# Sequence changes in an antibody Fv designed against a RelE/ParE family toxin

The target is a bacterial type II toxin-antitoxin system RelE/ParE family toxin.

Target sequence: MTYKIEILPSAWEDLKKIQDYYMIQFDLQTAKKVSNGIMNTIERLEDFPDSGSMTPDDWLNEQGYRMVISKKHVAIYRKIEDAIYIYHIADTQREYTKLFY

Starting Fv, numbered sequentially along each chain: VH: QVQLVQSGAEVKKPGASVKVSCKASGYIFILYGINWVRQAPGQGLEWMGEILSLSGEAYYDEKFQGRVTMTRDTSISTAYMELSRLRSDDTAVYYCARSPDYGDPLFYYWGQGTTVTVSS VL: DIQMTQSPSFLSASVGDRVTITCRASQSIGLQLAWYQQKPEKAPKRLIYKISNLDSGVPSRFSGSGSGTEFTLTISSLQPEDFATYYCQQRGLESSTFGQGTKLEIK

This is the structural model for those sequences.
Amino acid sequence: MTYKIEILPSAWEDLKKIQDYYMIQFDLQTAKKVSNGIMNTIERLEDFPDSGSMTPDDWLNEQGYRMVISKKHVAIYRKIEDAIYIYHIADTQREYTKLFY
Amino acid sequence: QVQLVQSGAEVKKPGASVKVSCKASGYIFILYGINWVRQAPGQGLEWMGEILSLSGEAYYDEKFQGRVTMTRDTSISTAYMELSRLRSDDTAVYYCARSPDYGDPLFYYWGQGTTVTVSS
Amino acid sequence: DIQMTQSPSFLSASVGDRVTITCRASQSIGLQLAWYQQKPEKAPKRLIYKISNLDSGVPSRFSGSGSGTEFTLTISSLQPEDFATYYCQQRGLESSTFGQGTKLEIK
């Protein structure tokens, strides 16, 4: 069964900030490589919705949030019925669970 | 306080392997990567690769591809670098260094170094 | 891979001198360039990150500049404790390269 991916406005904004960071700190080609890697990881959830890991935050885990990892970034999502909602995309070196508070 | 403590000196023969450990403390281990840098006697610094502590994915410099393996054990906050098929020109001090905070990927925290001597 | 070439490889100068070390990249790089000081039998110490930002506790006589392919480390008034080897480093997404080093001797 293939799930529908819904990237929420908050996650689109997160991705934009990540792209801008890499474009400034490196170059356009690097920013594209990073964003494509993140998107490819998210897209695999269409077929593997339960492949995500628990987050480091017990409350978020109890609410059904999970995460998938693309190199140095995580995408935080929930599976609700036949759809997957992407809430946030963040660098693994930050306190990314604070984005929900 | 961030600390990276490396395993002790090693003496090896050509053709053997060496595995150096780097134990981290003072921070959340899975949030950062560990880089490995070596320095032969009288020579400069040479980046060998990086392991991402969360995913376990590693990136190696082309020079070491096929001979180096970087791993980690998150349960004891320790990263490892294994170099195989040792040659005399692998004699060097091997350092681990933490991948820095978001926005600053350059190496601020370093281990004390591990001397590996390869001789017949 | 990006190559980083430092010049000079060896430098001899007197206390009080202004010293400049240059690092040249084989292609244009972004902002991820650092300078390290290394004394004998010690791990490298980062002095400067992102081209021009001084790390905490580093004397203000050190400064960094540059862009694109050419970068410099300057010591405005050389002190006896500045005897060391200096390295530049660039960092890419999945790679990194150090310059070959500049050994600074104090006359």

All structures and binding effects are computed, not measured, and may be mistaken.

## 1. Heavy-chain Y59F + light-chain E94S

For this candidate, predicted binding shows a loss relative to the starting design. Heavy-chain Y59 originally lies against target K71 and hydrogen-bonds to it, while light-chain E94 forms salt bridges with target K33 and K71. The candidate cannot be placed reliably, but removing both hydroxyl and carboxylate plausibly deprives these lysines of partners.

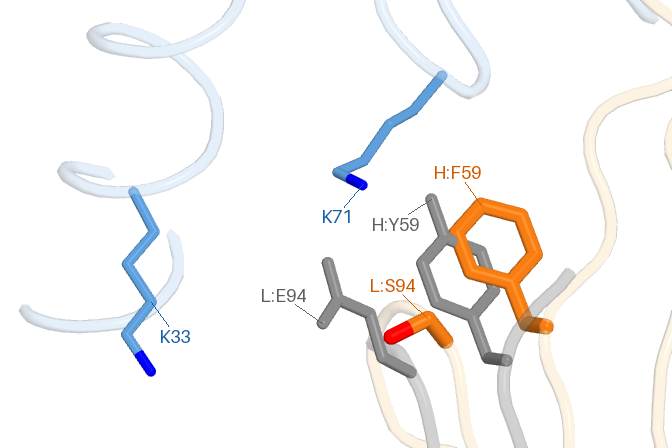
Heavy-chain Y59F + light-chain E94S beside target K33 and K71, with old side chains gray, new ones orange and target residues blue. Each close-up shows one of several predicted models, with close polar atoms joined by dashes; some don't hold up in repeat predictions, and the text doesn't count them.

## 2. Heavy-chain S55R

With S55R, the Fv is predicted to bind more loosely. The serine in CDR-H2 only grazes target I69, and the arginine yields no dependable model. A much longer side chain may not fit here.

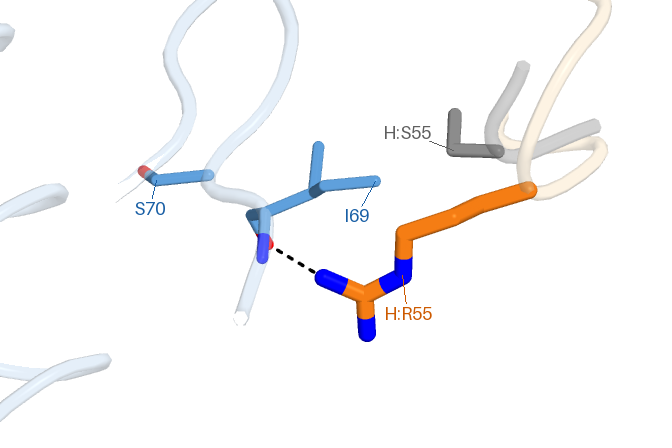
Heavy-chain S55R with target I69 and S70.

## 3. Heavy-chain S55F

The S55F candidate is expected to bind less avidly than the starting design. Phenylalanine could in principle suit the hydrophobic target I69, but its placement is uncertain. Together with arginine, it suggests little tolerance for bulk.

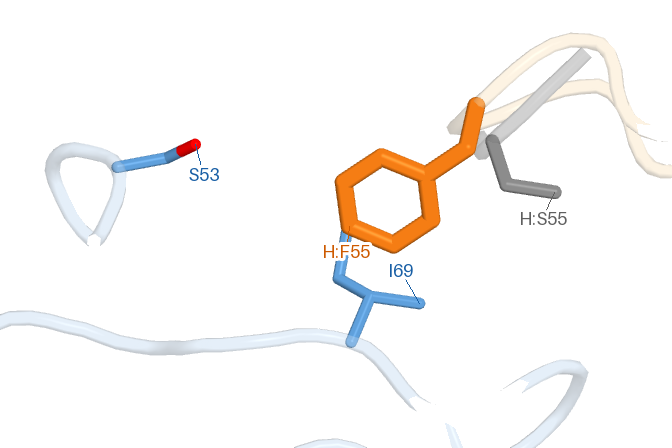
Heavy-chain S55F, overlaid on the earlier design's pose, with target S53 and I69.

## 4. Heavy-chain S99L + light-chain R91D

Computed binding for this pair falls below that of the starting design. Heavy-chain S99 originally brushes target Q93, and light-chain R91 sits near the like-charged target K72. Aspartate might relieve that repulsion, but no reliable complex emerges, and the effects of the two changes cannot be separated.

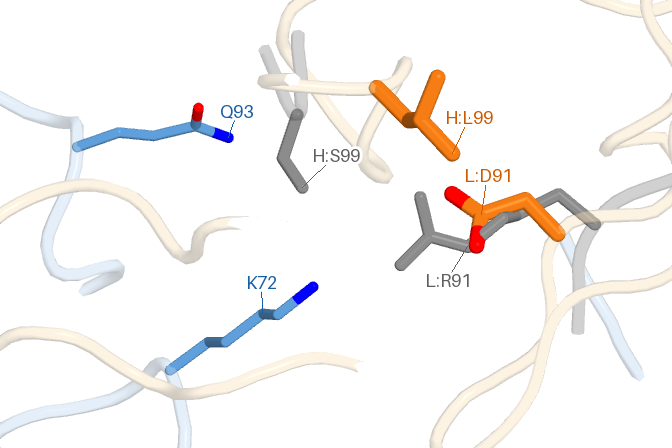
Heavy-chain S99L + light-chain R91D with target K72 and Q93.

## 5. Heavy-chain P105F

With P105F, predicted binding is far tighter. The proline in CDR-H3 scarcely reaches target Y21, whereas phenylalanine rests against target Y22 and F26, probably burying aromatic surface. Hydrogen bonds also appear elsewhere: the heavy-chain L31 backbone and heavy-chain S99 engage target Q93, and light-chain K50 engages target Y21. This becomes the best design so far.

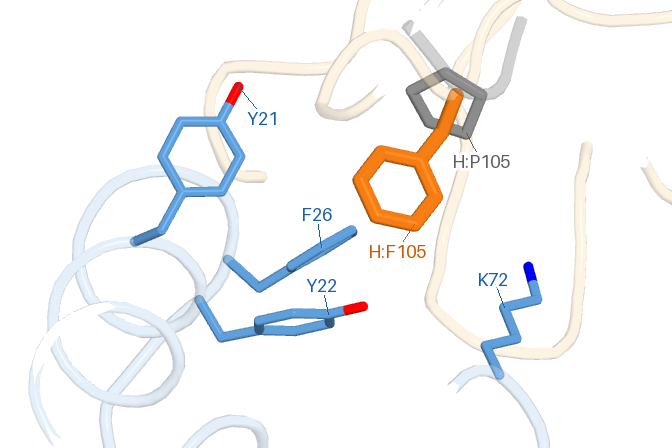
Heavy-chain P105F with target Y21, Y22, F26 and K72.

## 6. Light-chain G92I

The G92I candidate is expected to bind far less avidly than the best design so far. The glycine in CDR-L3 makes only glancing contact with target F26, and isoleucine gives no trustworthy pose. The loop may need glycine's backbone freedom, which a β-branched residue particularly restricts.

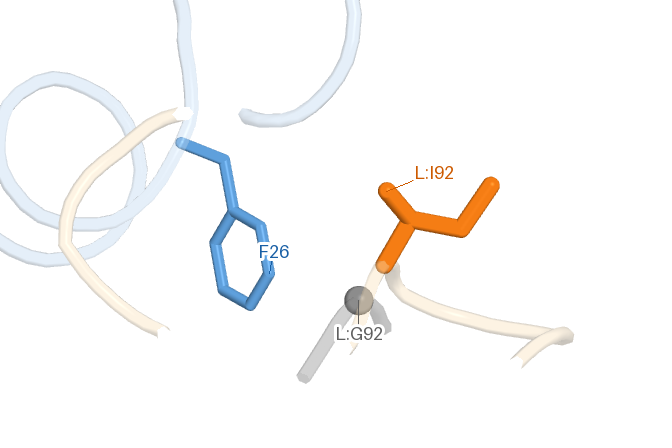
Light-chain G92I with target F26.

## 7. Heavy-chain P100G

For P100G, the computed result is a gain over the best design so far. Proline has no persistent target contact at this stage, and glycine only brushes target Q93, so contacts do not explain the gain. Added flexibility may help CDR-H3 settle. The change is carried forward.

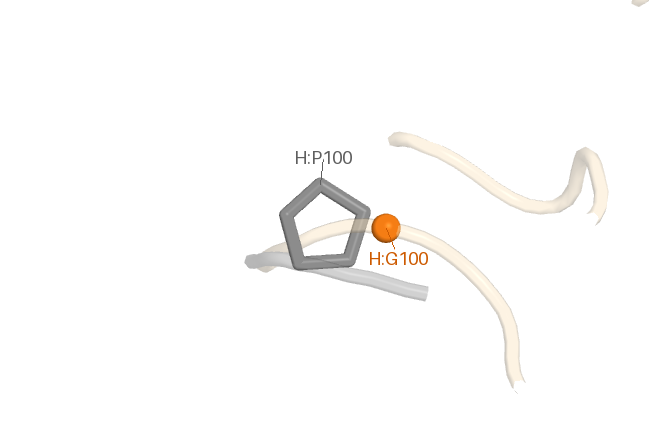
Heavy-chain P100G, with no target residue near enough to be drawn.

## 8. Heavy-chain S55D

With S55D, the Fv is predicted to hold the target more loosely. Serine lightly touches target I69 and K71, while aspartate keeps no stable contact despite the nearby lysine. Basic, aromatic and acidic replacements all lose, suggesting a preference for a small, neutral residue.

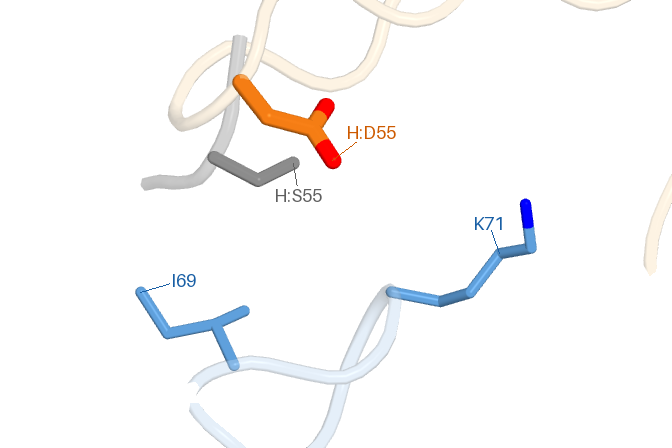
Heavy-chain S55D with target I69 and K71.

## 9. Heavy-chain G103E + F105P

This candidate is expected to bind much less avidly than the best design so far. Heavy-chain position 103 exchanges a backbone hydrogen bond to target Y21 for a salt bridge with target R94. Proline at 105 gives up the packing against target Y22 and F26. The new bridge apparently cannot compensate, although the effect of G103E alone is unknown.

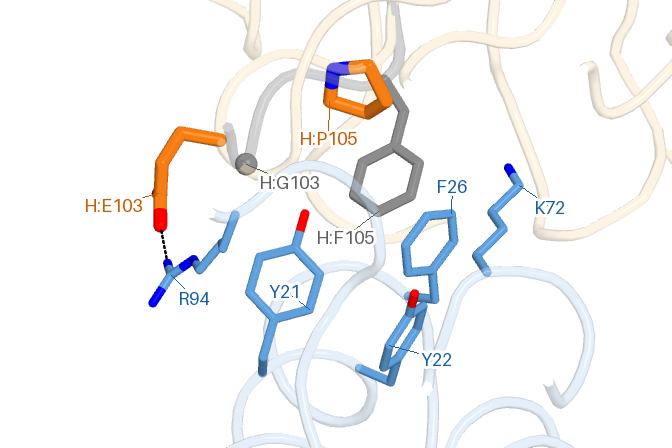
Heavy-chain G103E + F105P with target Y21, Y22, F26 and R94.

## 10. Heavy-chain F105N

Modelled binding for F105N shows a loss against the best design so far. Asparagine hydrogen-bonds to target Y21 but no longer covers target Y22 and F26, and heavy-chain Y59 loses its hydrogen bond to target K71. A polar contact seems a poor substitute for a ring on this aromatic patch.

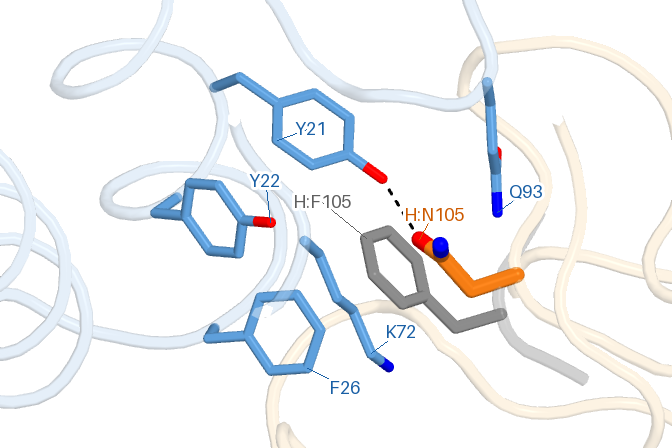
Heavy-chain F105N with target Y21, Y22 and F26.

## 11. Light-chain L31Y

With L31Y, predicted binding is essentially unchanged. In CDR-L1, both residues lie against target I24 and Q25 and form a backbone-to-backbone hydrogen bond with the latter. The ring appears to add nothing, and leucine stays.

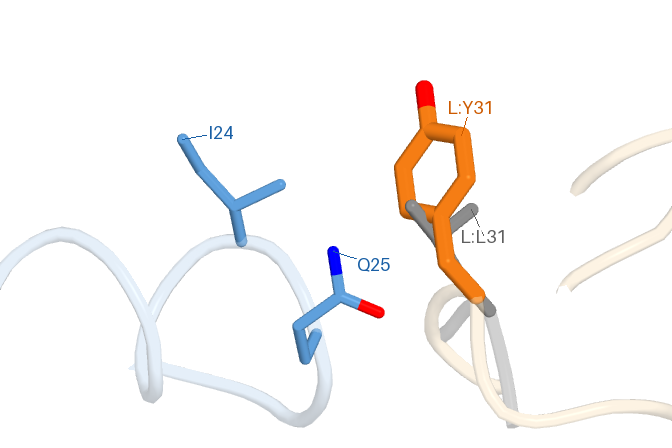
Light-chain L31Y with target I24 and Q25.

## 12. Light-chain G92Y + L93W

This pair is expected to bind less avidly than the best design so far. Where glycine only grazes target F26, tyrosine packs against it and hydrogen-bonds to target D27 and T30. Tryptophan keeps leucine's contacts with target Y22, T30 and V34 and adds target K71 and K72. These richer contacts do not explain the loss, which might reflect strain in CDR-L3.

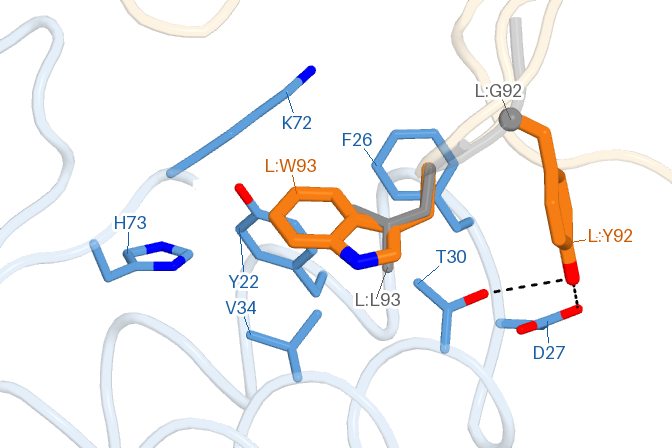
Light-chain G92Y + L93W with target Y22, F26, D27, T30, V34 and K72.

## 13. Heavy-chain L31N

For L31N, predicted binding improves on the best design so far. Asparagine in CDR-H1 preserves leucine's packing against target T92 and adds a backbone hydrogen bond with it. A polar residue probably suits this polar target loop better. The change is kept.

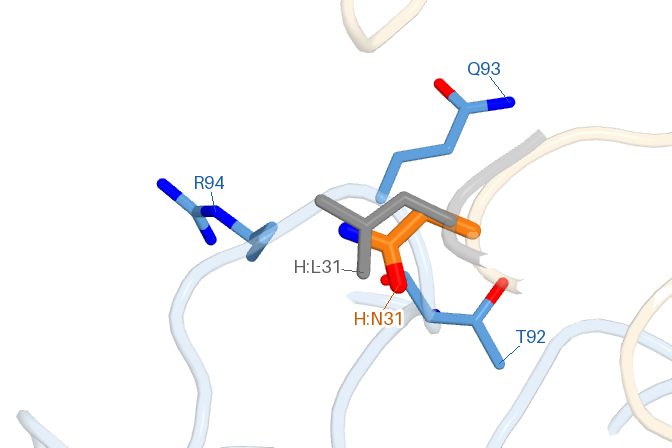
Heavy-chain L31N with target T92, Q93 and R94.

## 14. Light-chain L31S

With L31S, the Fv is predicted to bind far more loosely. Serine hydrogen-bonds to target Q25, but leucine's backbone pairing with that residue and its packing against target I24 and Q25 disappear. Light-chain K50 also loses target Y21 and light-chain L93 loses target V34, although heavy-chain F105 gains contact with target Y21. Since tyrosine is tolerated, the position probably needs enough bulk to pack.

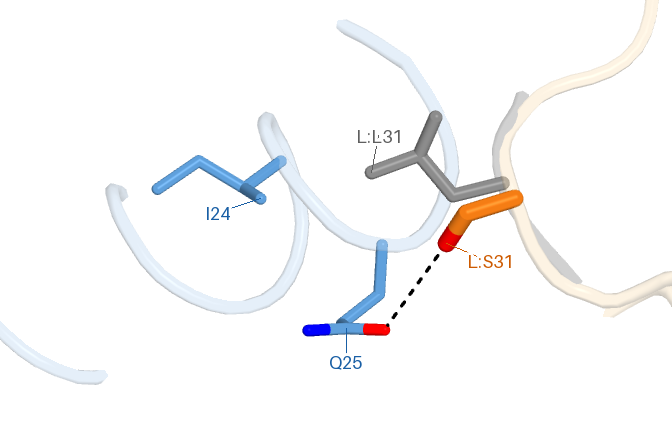
Light-chain L31S with target I24 and Q25.

## 15. Heavy-chain I30T + light-chain R91S

This candidate is expected to bind more avidly than the best design so far. Threonine just reaches target T92, where isoleucine has no lasting contact. Serine removes the positive charge near target K72 and brushes target F26, while light-chain L93 gains packing against target K33. Relief of repulsion is plausible, but neither change is tested alone, and the earlier pair containing light-chain R91D loses despite also removing the arginine. Both changes are carried forward.

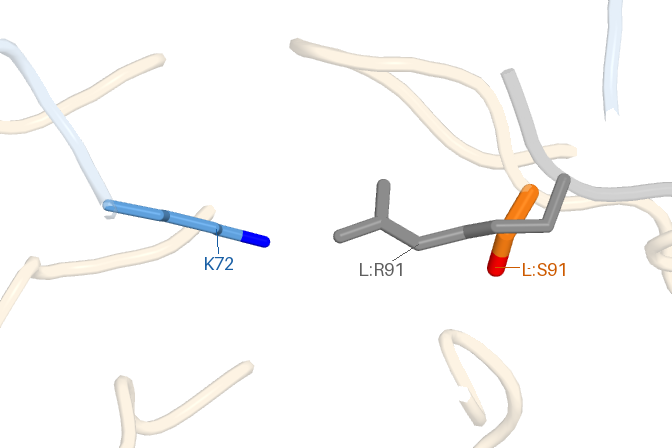
Light-chain R91S with target K72.

## 16. Heavy-chain E57W + G103T

The computed result for this pair is a large loss of binding relative to the best design so far. Tryptophan replaces the salt bridge to target K71 with a marginal contact. Threonine retains glycine's backbone hydrogen bond to target Y21 and adds packing there, while light-chain L93 loses target Y22. The missing salt bridge may contribute, but the changes are not separated.

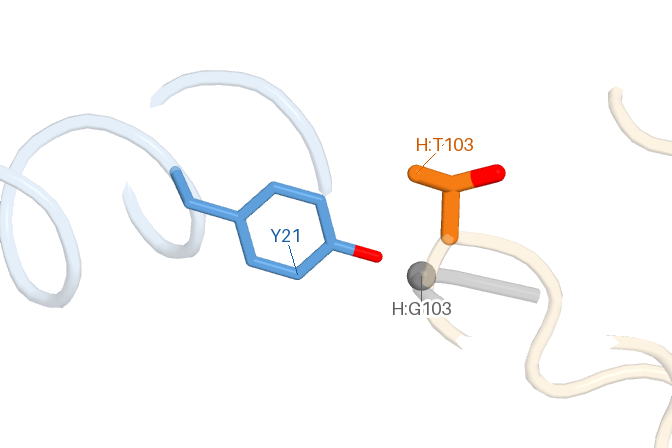
Heavy-chain G103T with target Y21.

## 17. Heavy-chain F105P

With F105P alone, predicted binding is looser. Proline only skims target Y21 and F26, where phenylalanine packs against target Y22 and F26. Light-chain L93 also loses target Y22, suggesting that the ring helps seat both chains.

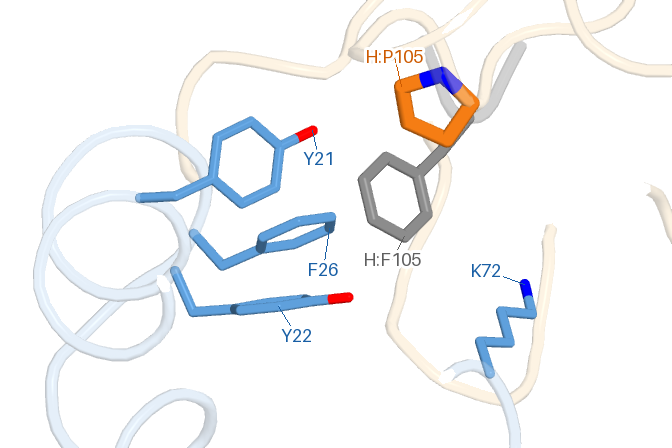
Heavy-chain F105P with target Y21, Y22, F26 and K72.

## 18. Heavy-chain F105Y

The F105Y candidate is expected to bind about as well as the best design so far. Tyrosine keeps the contacts with target Y22 and F26, packs against target Y21, and hydrogen-bonds to target Y22 and D91. At target Q93, heavy-chain S99 gains a hydrogen bond while heavy-chain N31 loses its packing. The cost of desolvating the hydroxyl may offset the new bonds. Phenylalanine is retained.

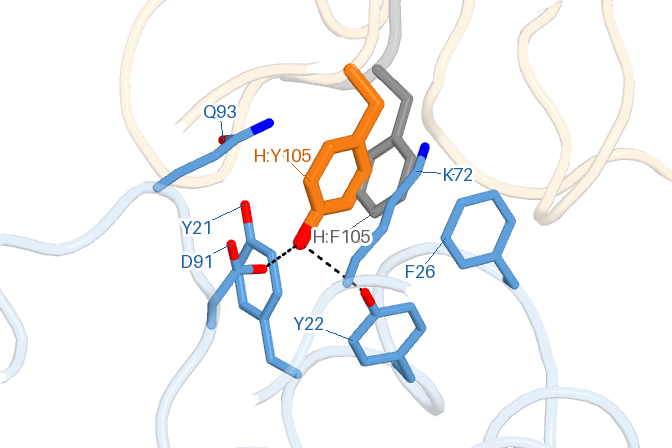
Heavy-chain F105Y with target Y21, Y22, F26, D91 and Q93.

## Final design and target preferences

The best design overall carries heavy-chain I30T + L31N + P100G + P105F and light-chain R91S. It is predicted to bind far better than the start, with a confidently modelled interface.

Final sequence: VH: QVQLVQSGAEVKKPGASVKVSCKASGYIFTNYGINWVRQAPGQGLEWMGEILSLSGEAYYDEKFQGRVTMTRDTSISTAYMELSRLRSDDTAVYYCARSGDYGDFLFYYWGQGTTVTVSS VL: DIQMTQSPSFLSASVGDRVTITCRASQSIGLQLAWYQQKPEKAPKRLIYKISNLDSGVPSRFSGSGSGTEFTLTISSLQPEDFATYYCQQSGLESSTFGQGTKLEIK

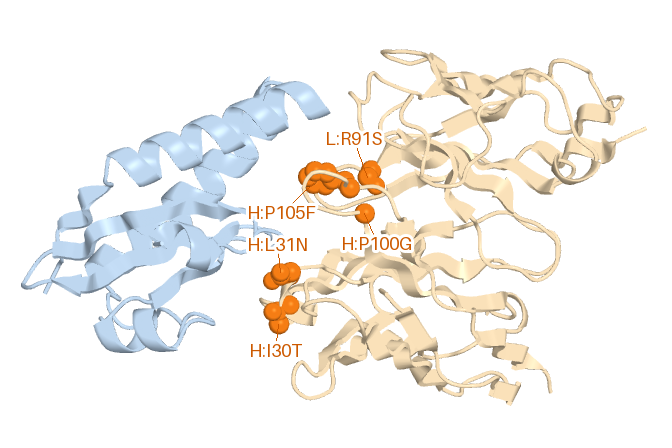
The final complex, with the target pale blue, the binder pale orange and side chains that differ from the start as orange spheres.

The predictions favor an aromatic ring, phenylalanine or tyrosine, at heavy-chain 105 against target Y22 and F26, and a sizeable side chain, leucine or tyrosine, at light-chain 31 against target I24 and Q25. Around these, light-chain L93 covers the target's helical surface, light-chain Q32 hydrogen-bonds to target Q25, and heavy-chain G103 and light-chain K50 hydrogen-bond to target Y21.

Target K33, K71 and K72 appear to want acidic and hydrogen-bonding partners, supplied by heavy-chain E50, E57 and Y59 and light-chain E94, possibly helped by a neutral light-chain 91. Heavy-chain L52 and L54 add packing nearby. Along target D91 to R94, heavy-chain Y32 and Y102 provide aromatic contacts, and asparagine is favored over leucine at heavy-chain 31.

The predictions also favor keeping serine at heavy-chain 55 and glycine at heavy-chain 100 and light-chain 92. They disfavor enlarging these small residues, shrinking the packing side chains at heavy-chain 105 or light-chain 31, and combinations that strip the target lysines of their partners. Extra contacts alone do not reliably improve predicted binding.